The target is a DUF7662 domain-containing protein from Brevundimonas, and the sequence shown may cover just one domain of it.

Target sequence: MAKYEPLARYLRRQKAAEVELSFRDIERIVGGLLPKASSDPKWWRAEDAPSALPQQRAFAQAGYVPESQLKAERVRFVRASTRNPTAPDARAD

Starting binder, an 85-residue minibinder: QNEEQRMVKILRKKALKIFKKLIPLGDEEARDHYNGLDKELAATPADDQLQFLQLKVSRYSTYLEIQQAKERARKLGGGAAAANQ

The two are predicted to dock like this:
């Protein structure tokens, strides 16, 4: 939690529905190298549970769900309250 | 293409050198990156390998420069002078 608290704080200050950061941006914010495990999409899950990984709790507690773009070494953080989970065109028919 | 494959070889060596320099600076994650780079590269489609390595070198060169500057400052100050101005 402490390592990723700067990232959680950064995300909590954002008002945008989506925030896109590179892995380099994230390393600057947290002040440390991302672990090799960050190459796994599961590393980027948002989860607020005692068993969750520190970064997973940080994402969830900041109110964002990461959508990783591992090939480009970027991640799009989508605010959880504005995410449309199953039917993006429900209004359109 | 022959030139793209040559660049892949050059950038691979550069990335490995960067991680190797980070290890004695105490970055615990650097060893895992060093030991795993070739496996990760082999798992990367050939068309993407150059971009993969370009991103790695760019990202970690900046990080290495910052860590080296911190190490120089720590040695000059004996570990105390930069603390808590």

The site on the target includes a loop from Gly31 to Pro35, helical residues such as Arg24, Glu27 and Lys36, and a patch from Lys71 to Glu73. All structures and outcomes here are computed rather than measured, so real binding may differ.

Each step makes one mutation in the reference, meaning the best binder so far, and is compared with it. The starting binder is the first reference.

Q: What does Asp48Arg do in the binder's third helix?

A: It ranks worse. Asp48 forms a salt bridge with target Lys71, whereas the arginine variant cannot be placed reliably on the target. A likely cause is that two positive charges now face each other.

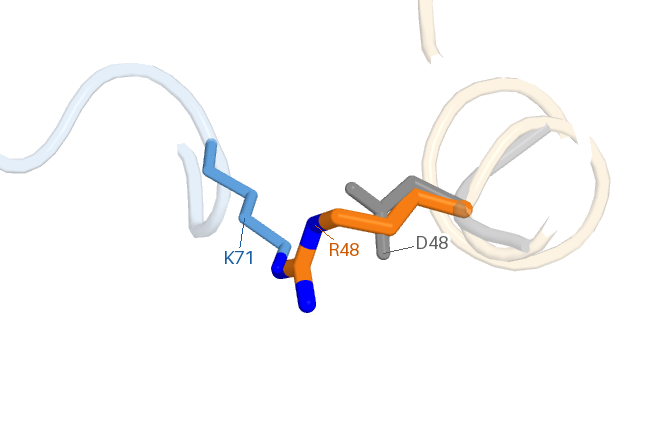
Asp48Arg overlaid on the reference pose near target Lys71, with the old side chain gray, the new one orange and target residues blue. Dashes in these pictures mark polar contacts in a single prediction; the description keeps to bonds found in a majority of the models.

Q: How does Asp32Tyr fare in the second helix?

A: The predicted effect is negative. Asp32 rests against target Lys36, and with tyrosine the binder's placement becomes uncertain. A small acid probably suits that lysine better than a bulky, neutral ring.

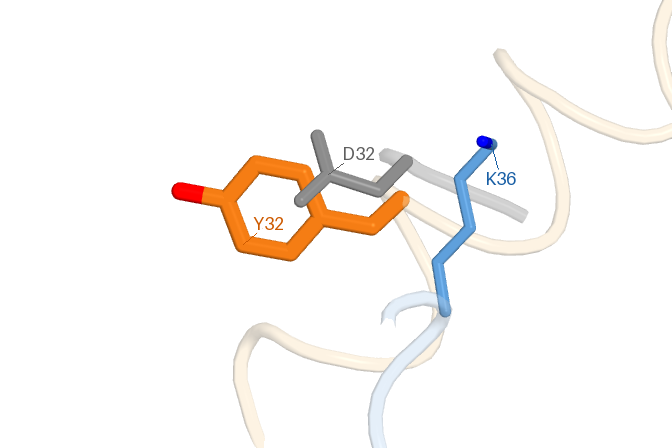
Asp32Tyr beside target Lys36.

Q: What about Glu40Arg, further along that helix?

A: This variant is predicted to bind more weakly. Glu40 hydrogen bonds to target Ser39, while the arginine version has no dependable modelled arrangement. Repulsion from nearby target Lys36 is a plausible explanation.

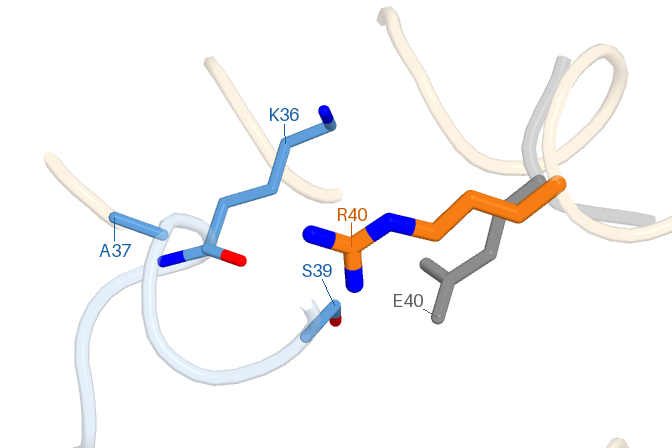
Glu40Arg overlaid on the reference pose, with target Lys36, Ala37 and Ser39.

Q: What follows from Asp27Glu, in the loop before the binder's second helix?

A: It ranks better and becomes the reference. Aspartate lies against target Leu33, while glutamate, with the same charge and one more carbon, only grazes it. These contacts do not explain the gain.

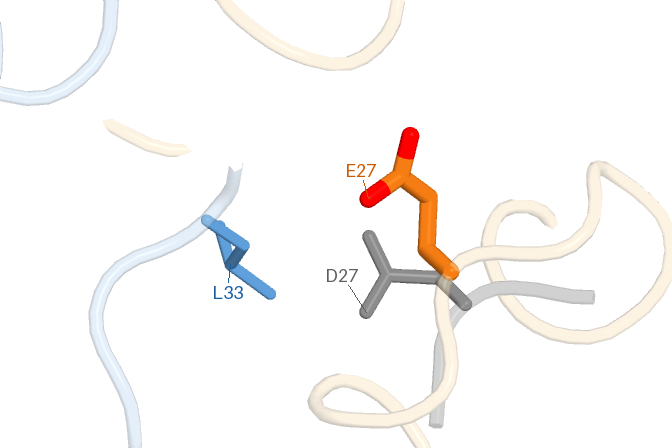
Asp27Glu next to target Leu33.

Q: How does Tyr63Val, in the third helix, affect the design?

A: The modelled interaction gets much stronger, and the mutation is kept. Tyrosine lies against target Gly32 and Leu33 and hydrogen bonds to the Leu33 backbone. Valine gives up that bond but touches both residues, as well as target Glu27.

Meanwhile, the binder's own Glu27 settles against target Gly32 and Leu33 and bonds to the Leu33 backbone, and binder Glu40 loses its bond to target Ser39. The smaller side chain may give the binder's loop room to fit against the target's.

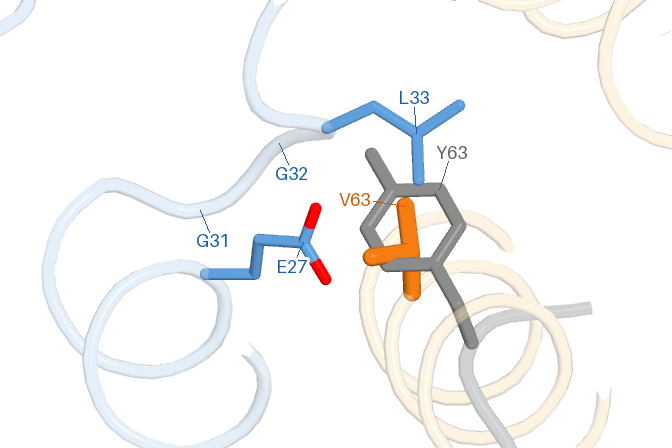
Tyr63Val with target Glu27, Gly31, Gly32 and Leu33.

Q: What happens with Ile66Val, one turn further on?

A: It ranks far worse. Ile66 leans on target Arg28, but valine, one carbon shorter, keeps no lasting contact. Packing also disappears between binder Glu27 and target Gly32, and between binder Arg59 and target Glu73. Isoleucine's extra reach seems to help seat the helix.

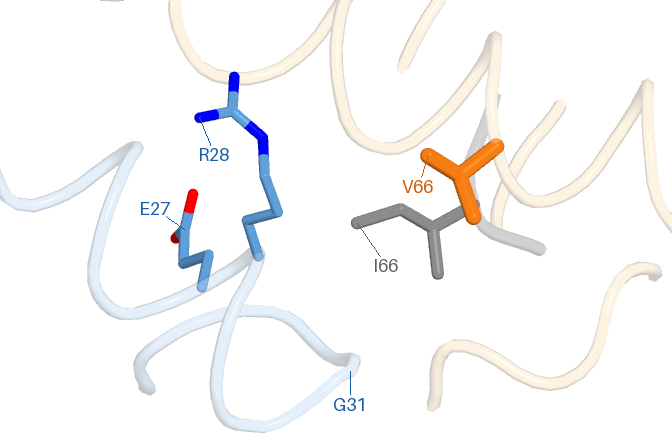
Ile66Val with target Glu27, Arg28 and Gly31.

Q: And Gln67Ser, at the next position?

A: It is predicted to be very damaging. Gln67 hydrogen bonds to the backbone of target Gly31, which serine is presumably too short to reach. Binder Glu27 also loses touch with target Gly32, and a new salt bridge from binder Glu40 to target Lys36 does not compensate.

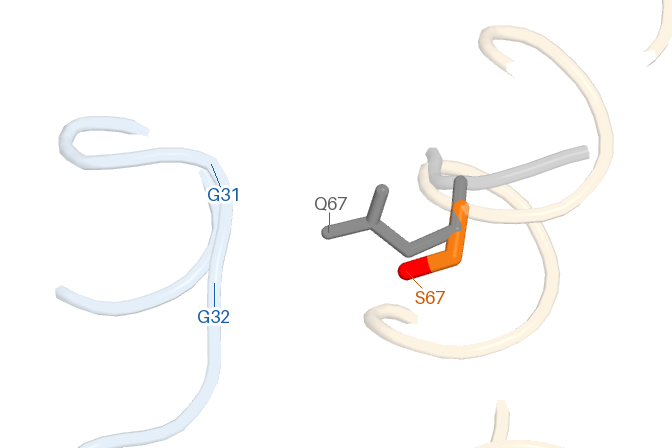
Gln67Ser near target Gly31 and Gly32.

Q: What does Phe19Leu do in the first helix?

A: The variant is predicted to bind much more tightly and becomes the reference. Phenylalanine has no consistent target contact, and leucine only brushes target Leu33, but binder His33 now also rests on that residue. Such modest changes hardly explain so large a gain, though leucine may let the binder's helices fit together more favorably.

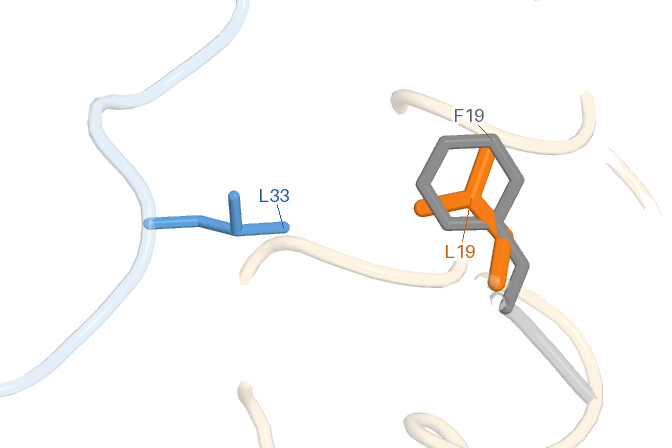
Phe19Leu near target Leu33.

Q: How does Leu55Phe fare in the third helix?

A: It ranks about the same, so Leu55 stays. Both side chains cover target Ala72 and Glu73, although with phenylalanine binder Asp48 no longer packs against target Lys71. The patch appears to accept either hydrophobic shape.

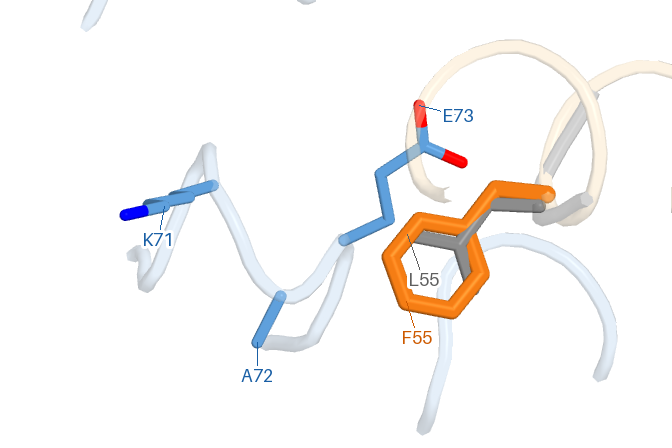
Leu55Phe with target Lys71, Ala72 and Glu73.

Q: What comes of Gln68Glu, in the same helix?

A: The predicted effect is neutral, and the reference stands. Neither the amide nor the acid holds a contact with the target, so the added charge probably has no partner there.

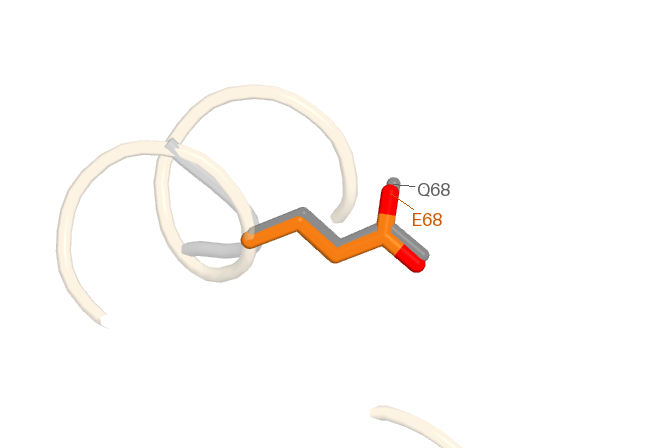
Gln68Glu, with no target residue close enough to show.

Q: What about Gln51Tyr, near the start of that helix?

A: It is predicted to be tolerated, without a gain, and is not kept. Gln51 just reaches target Lys71, whereas tyrosine lies against target Ala72. A fuller contact does not necessarily improve a design.

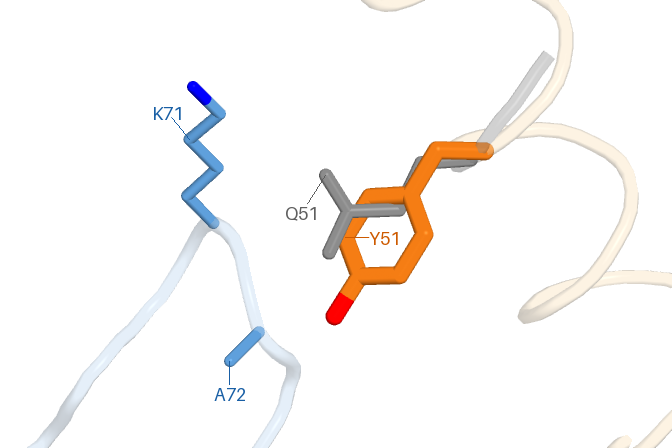
Gln51Tyr beside target Lys71 and Ala72.

Q: What does Glu40Gln do in the second helix?

A: The modelled interaction hardly changes, so Glu40 remains. In the current reference it forms a salt bridge with target Lys36, and neutral glutamine simply rests on that lysine. Together with Glu40Arg, tested in the starting binder, this suggests that removing the negative charge is easier to accommodate than reversing it.

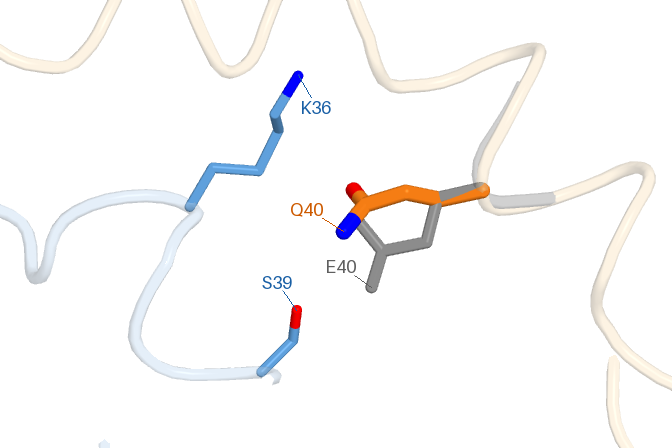
Glu40Gln with target Lys36 and Ser39.

Q: How does Gln51His compare with the reference?

A: They rank about level, and glutamine stays. Both residues skim target Lys71, though the variant loses binder Asp48's packing against it. With glutamine, tyrosine and histidine faring alike, position 51 looks permissive.

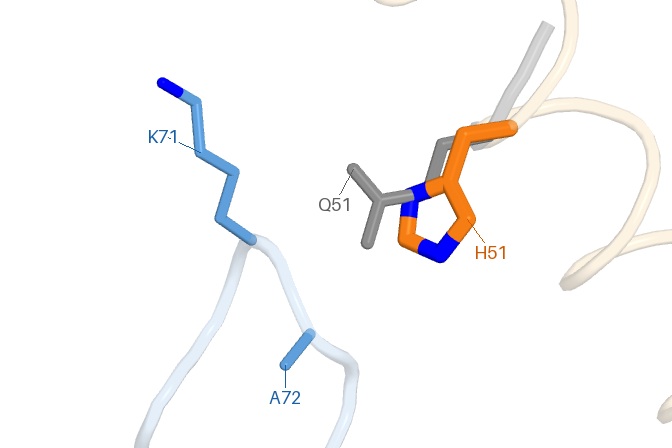
Gln51His beside target Lys71 and Ala72.

Q: What is the effect of Glu71Asp, late in the binder's third helix?

A: Predicted binding is essentially unchanged, and the mutation is set aside. The side chain shortens but keeps its charge, and neither version steadily engages the target.

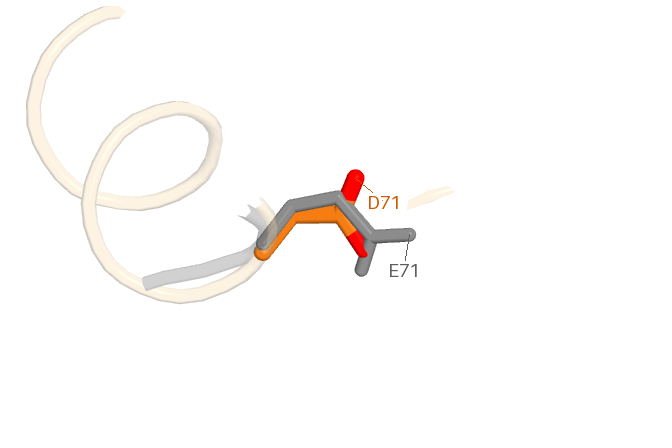
Glu71Asp, with no target residue near enough to draw.

Q: What happens with His33Arg, in the binder's second helix?

A: It ranks much the same, leaving His33 in place. Histidine touches target Leu33 and Lys36 and hydrogen bonds to the Leu34 backbone. Arginine keeps the Leu34 and Lys36 contacts but trades Leu33 for a bond to the target's Pro35 backbone.

Elsewhere, binder Asp32 gains a salt bridge to target Lys36, binder Glu40 packs against that lysine, and binder Ser58 bonds to target Arg24. Binder Leu55, however, leaves target Ala72. The gains and losses may offset each other.

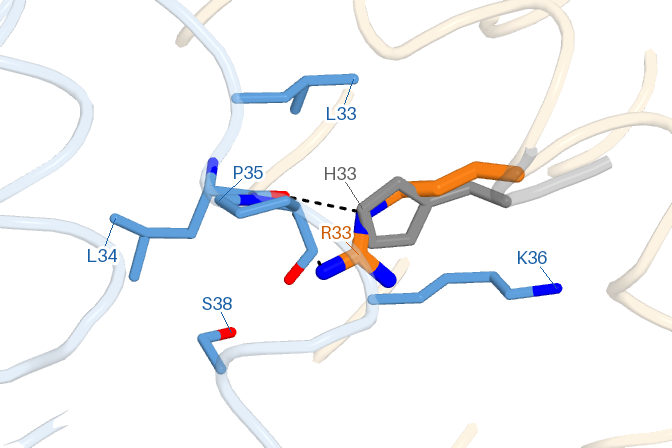
His33Arg with target Leu33, Leu34, Pro35, Lys36 and Ser38.

Q: And Arg6Lys, in the first helix?

A: The predicted effect is negligible, so the reference holds. Both residues are positively charged, and neither has a lasting contact with the target.

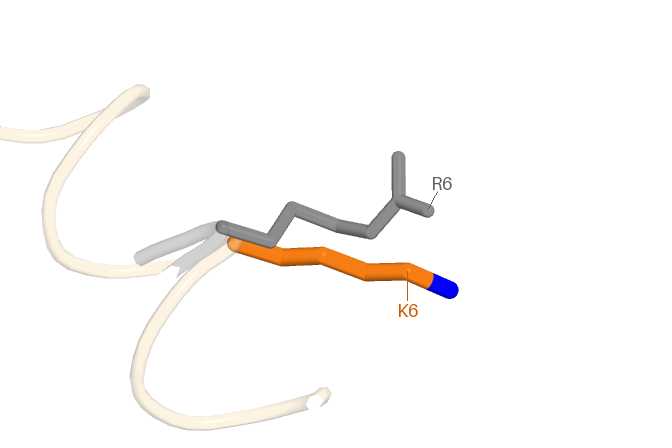
Arg6Lys, with no target residue within drawing range.

Q: How does Val63Thr fare in the third helix?

A: It is predicted to bind about as tightly, and valine is retained. Threonine keeps the contacts with target Gly32 and Leu33 but drops the one with target Glu27. The two residues share a small, branched shape, which seems to matter more here than polarity.

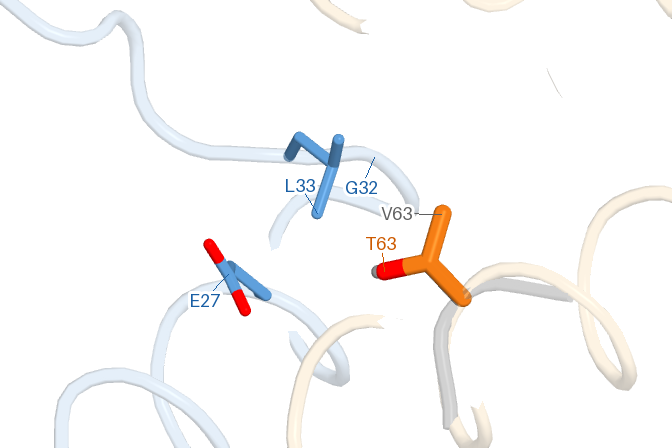
Val63Thr with target Glu27, Gly32 and Leu33.

Q: What does the neighboring mutation Thr62Leu do?

A: The ranking barely moves, so Thr62 stays. Both residues lie against target Arg24 and Arg28, but leucine lacks threonine's hydrogen bond to Arg24. Binder Ser58 now bonds to that arginine through both side chain and backbone, perhaps compensating, and binder Glu29 meets target Leu34.

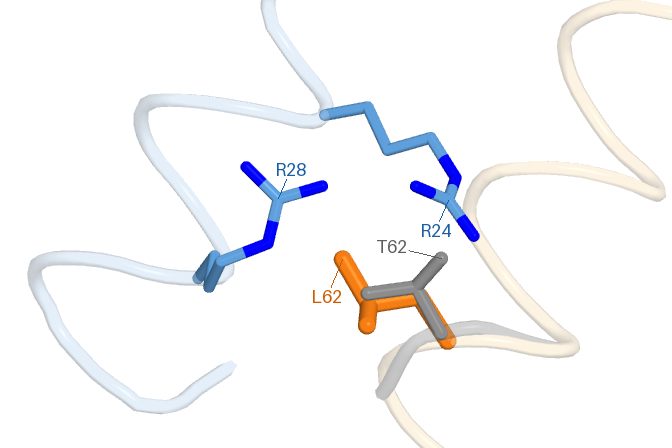
Thr62Leu beside target Arg24 and Arg28.

Q: What follows from Lys70Pro, further along the third helix?

A: It is predicted to be tolerated, with no advantage, and is not adopted. Lys70 hydrogen bonds to the backbone of target Gly31, while proline makes no persistent contact. Proline usually disrupts helices, so both this bond and a regular helix may be dispensable at this edge of the interface.

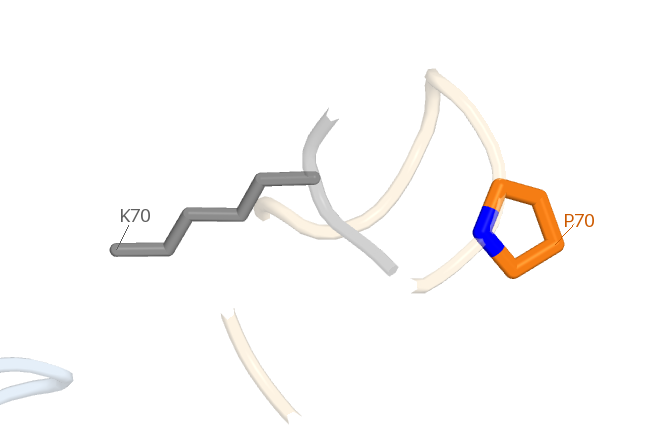
Lys70Pro, with the reference binder overlaid on the new pose and no target residue close enough to show.

The best design overall is Phe19Leu+Asp27Glu+Tyr63Val, which ranks far better than the start and has a confidently predicted interface.

Final sequence: QNEEQRMVKILRKKALKILKKLIPLGEEEARDHYNGLDKELAATPADDQLQFLQLKVSRYSTVLEIQQAKERARKLGGGAAAANQ

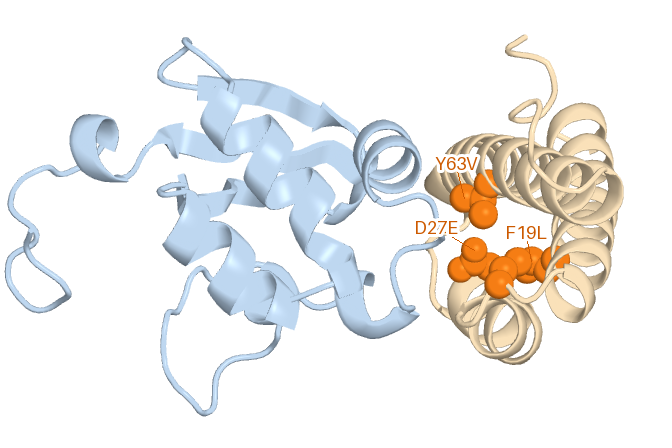
The whole final complex, with the target pale blue, the binder pale orange and the side chains that differ from the start as orange spheres.

The predictions favor a binder that fits closely around the target's Gly31 to Pro35 loop, covering Leu33 and hydrogen bonding to the loop's backbone. On the binder, that means glutamate at 27, histidine or arginine at 33, a small branched residue at 63 and the reach of glutamine at 67. Isoleucine is favored at 66, against target Arg28 and Gly31, and leucine over phenylalanine at 19.

Charged contacts surround this center. Binder Asp48 pairs with target Lys71, and binder Asp32 and Glu40 meet target Lys36, with glutamine also acceptable at 40. Binder Lys56 and Arg59, neither of them varied, form salt bridges to target Glu73, and Arg59 also pairs with target Glu27. Binder position 55 accepts leucine or phenylalanine and 62 accepts threonine or leucine, while the mutations tried at 6, 51, 68, 70 and 71 make little difference.

The predictions argue against arginine at binder positions 40 and 48, near the target's lysines, against tyrosine at 32 or 63, and strongly against shortening the side chains at 66 and 67.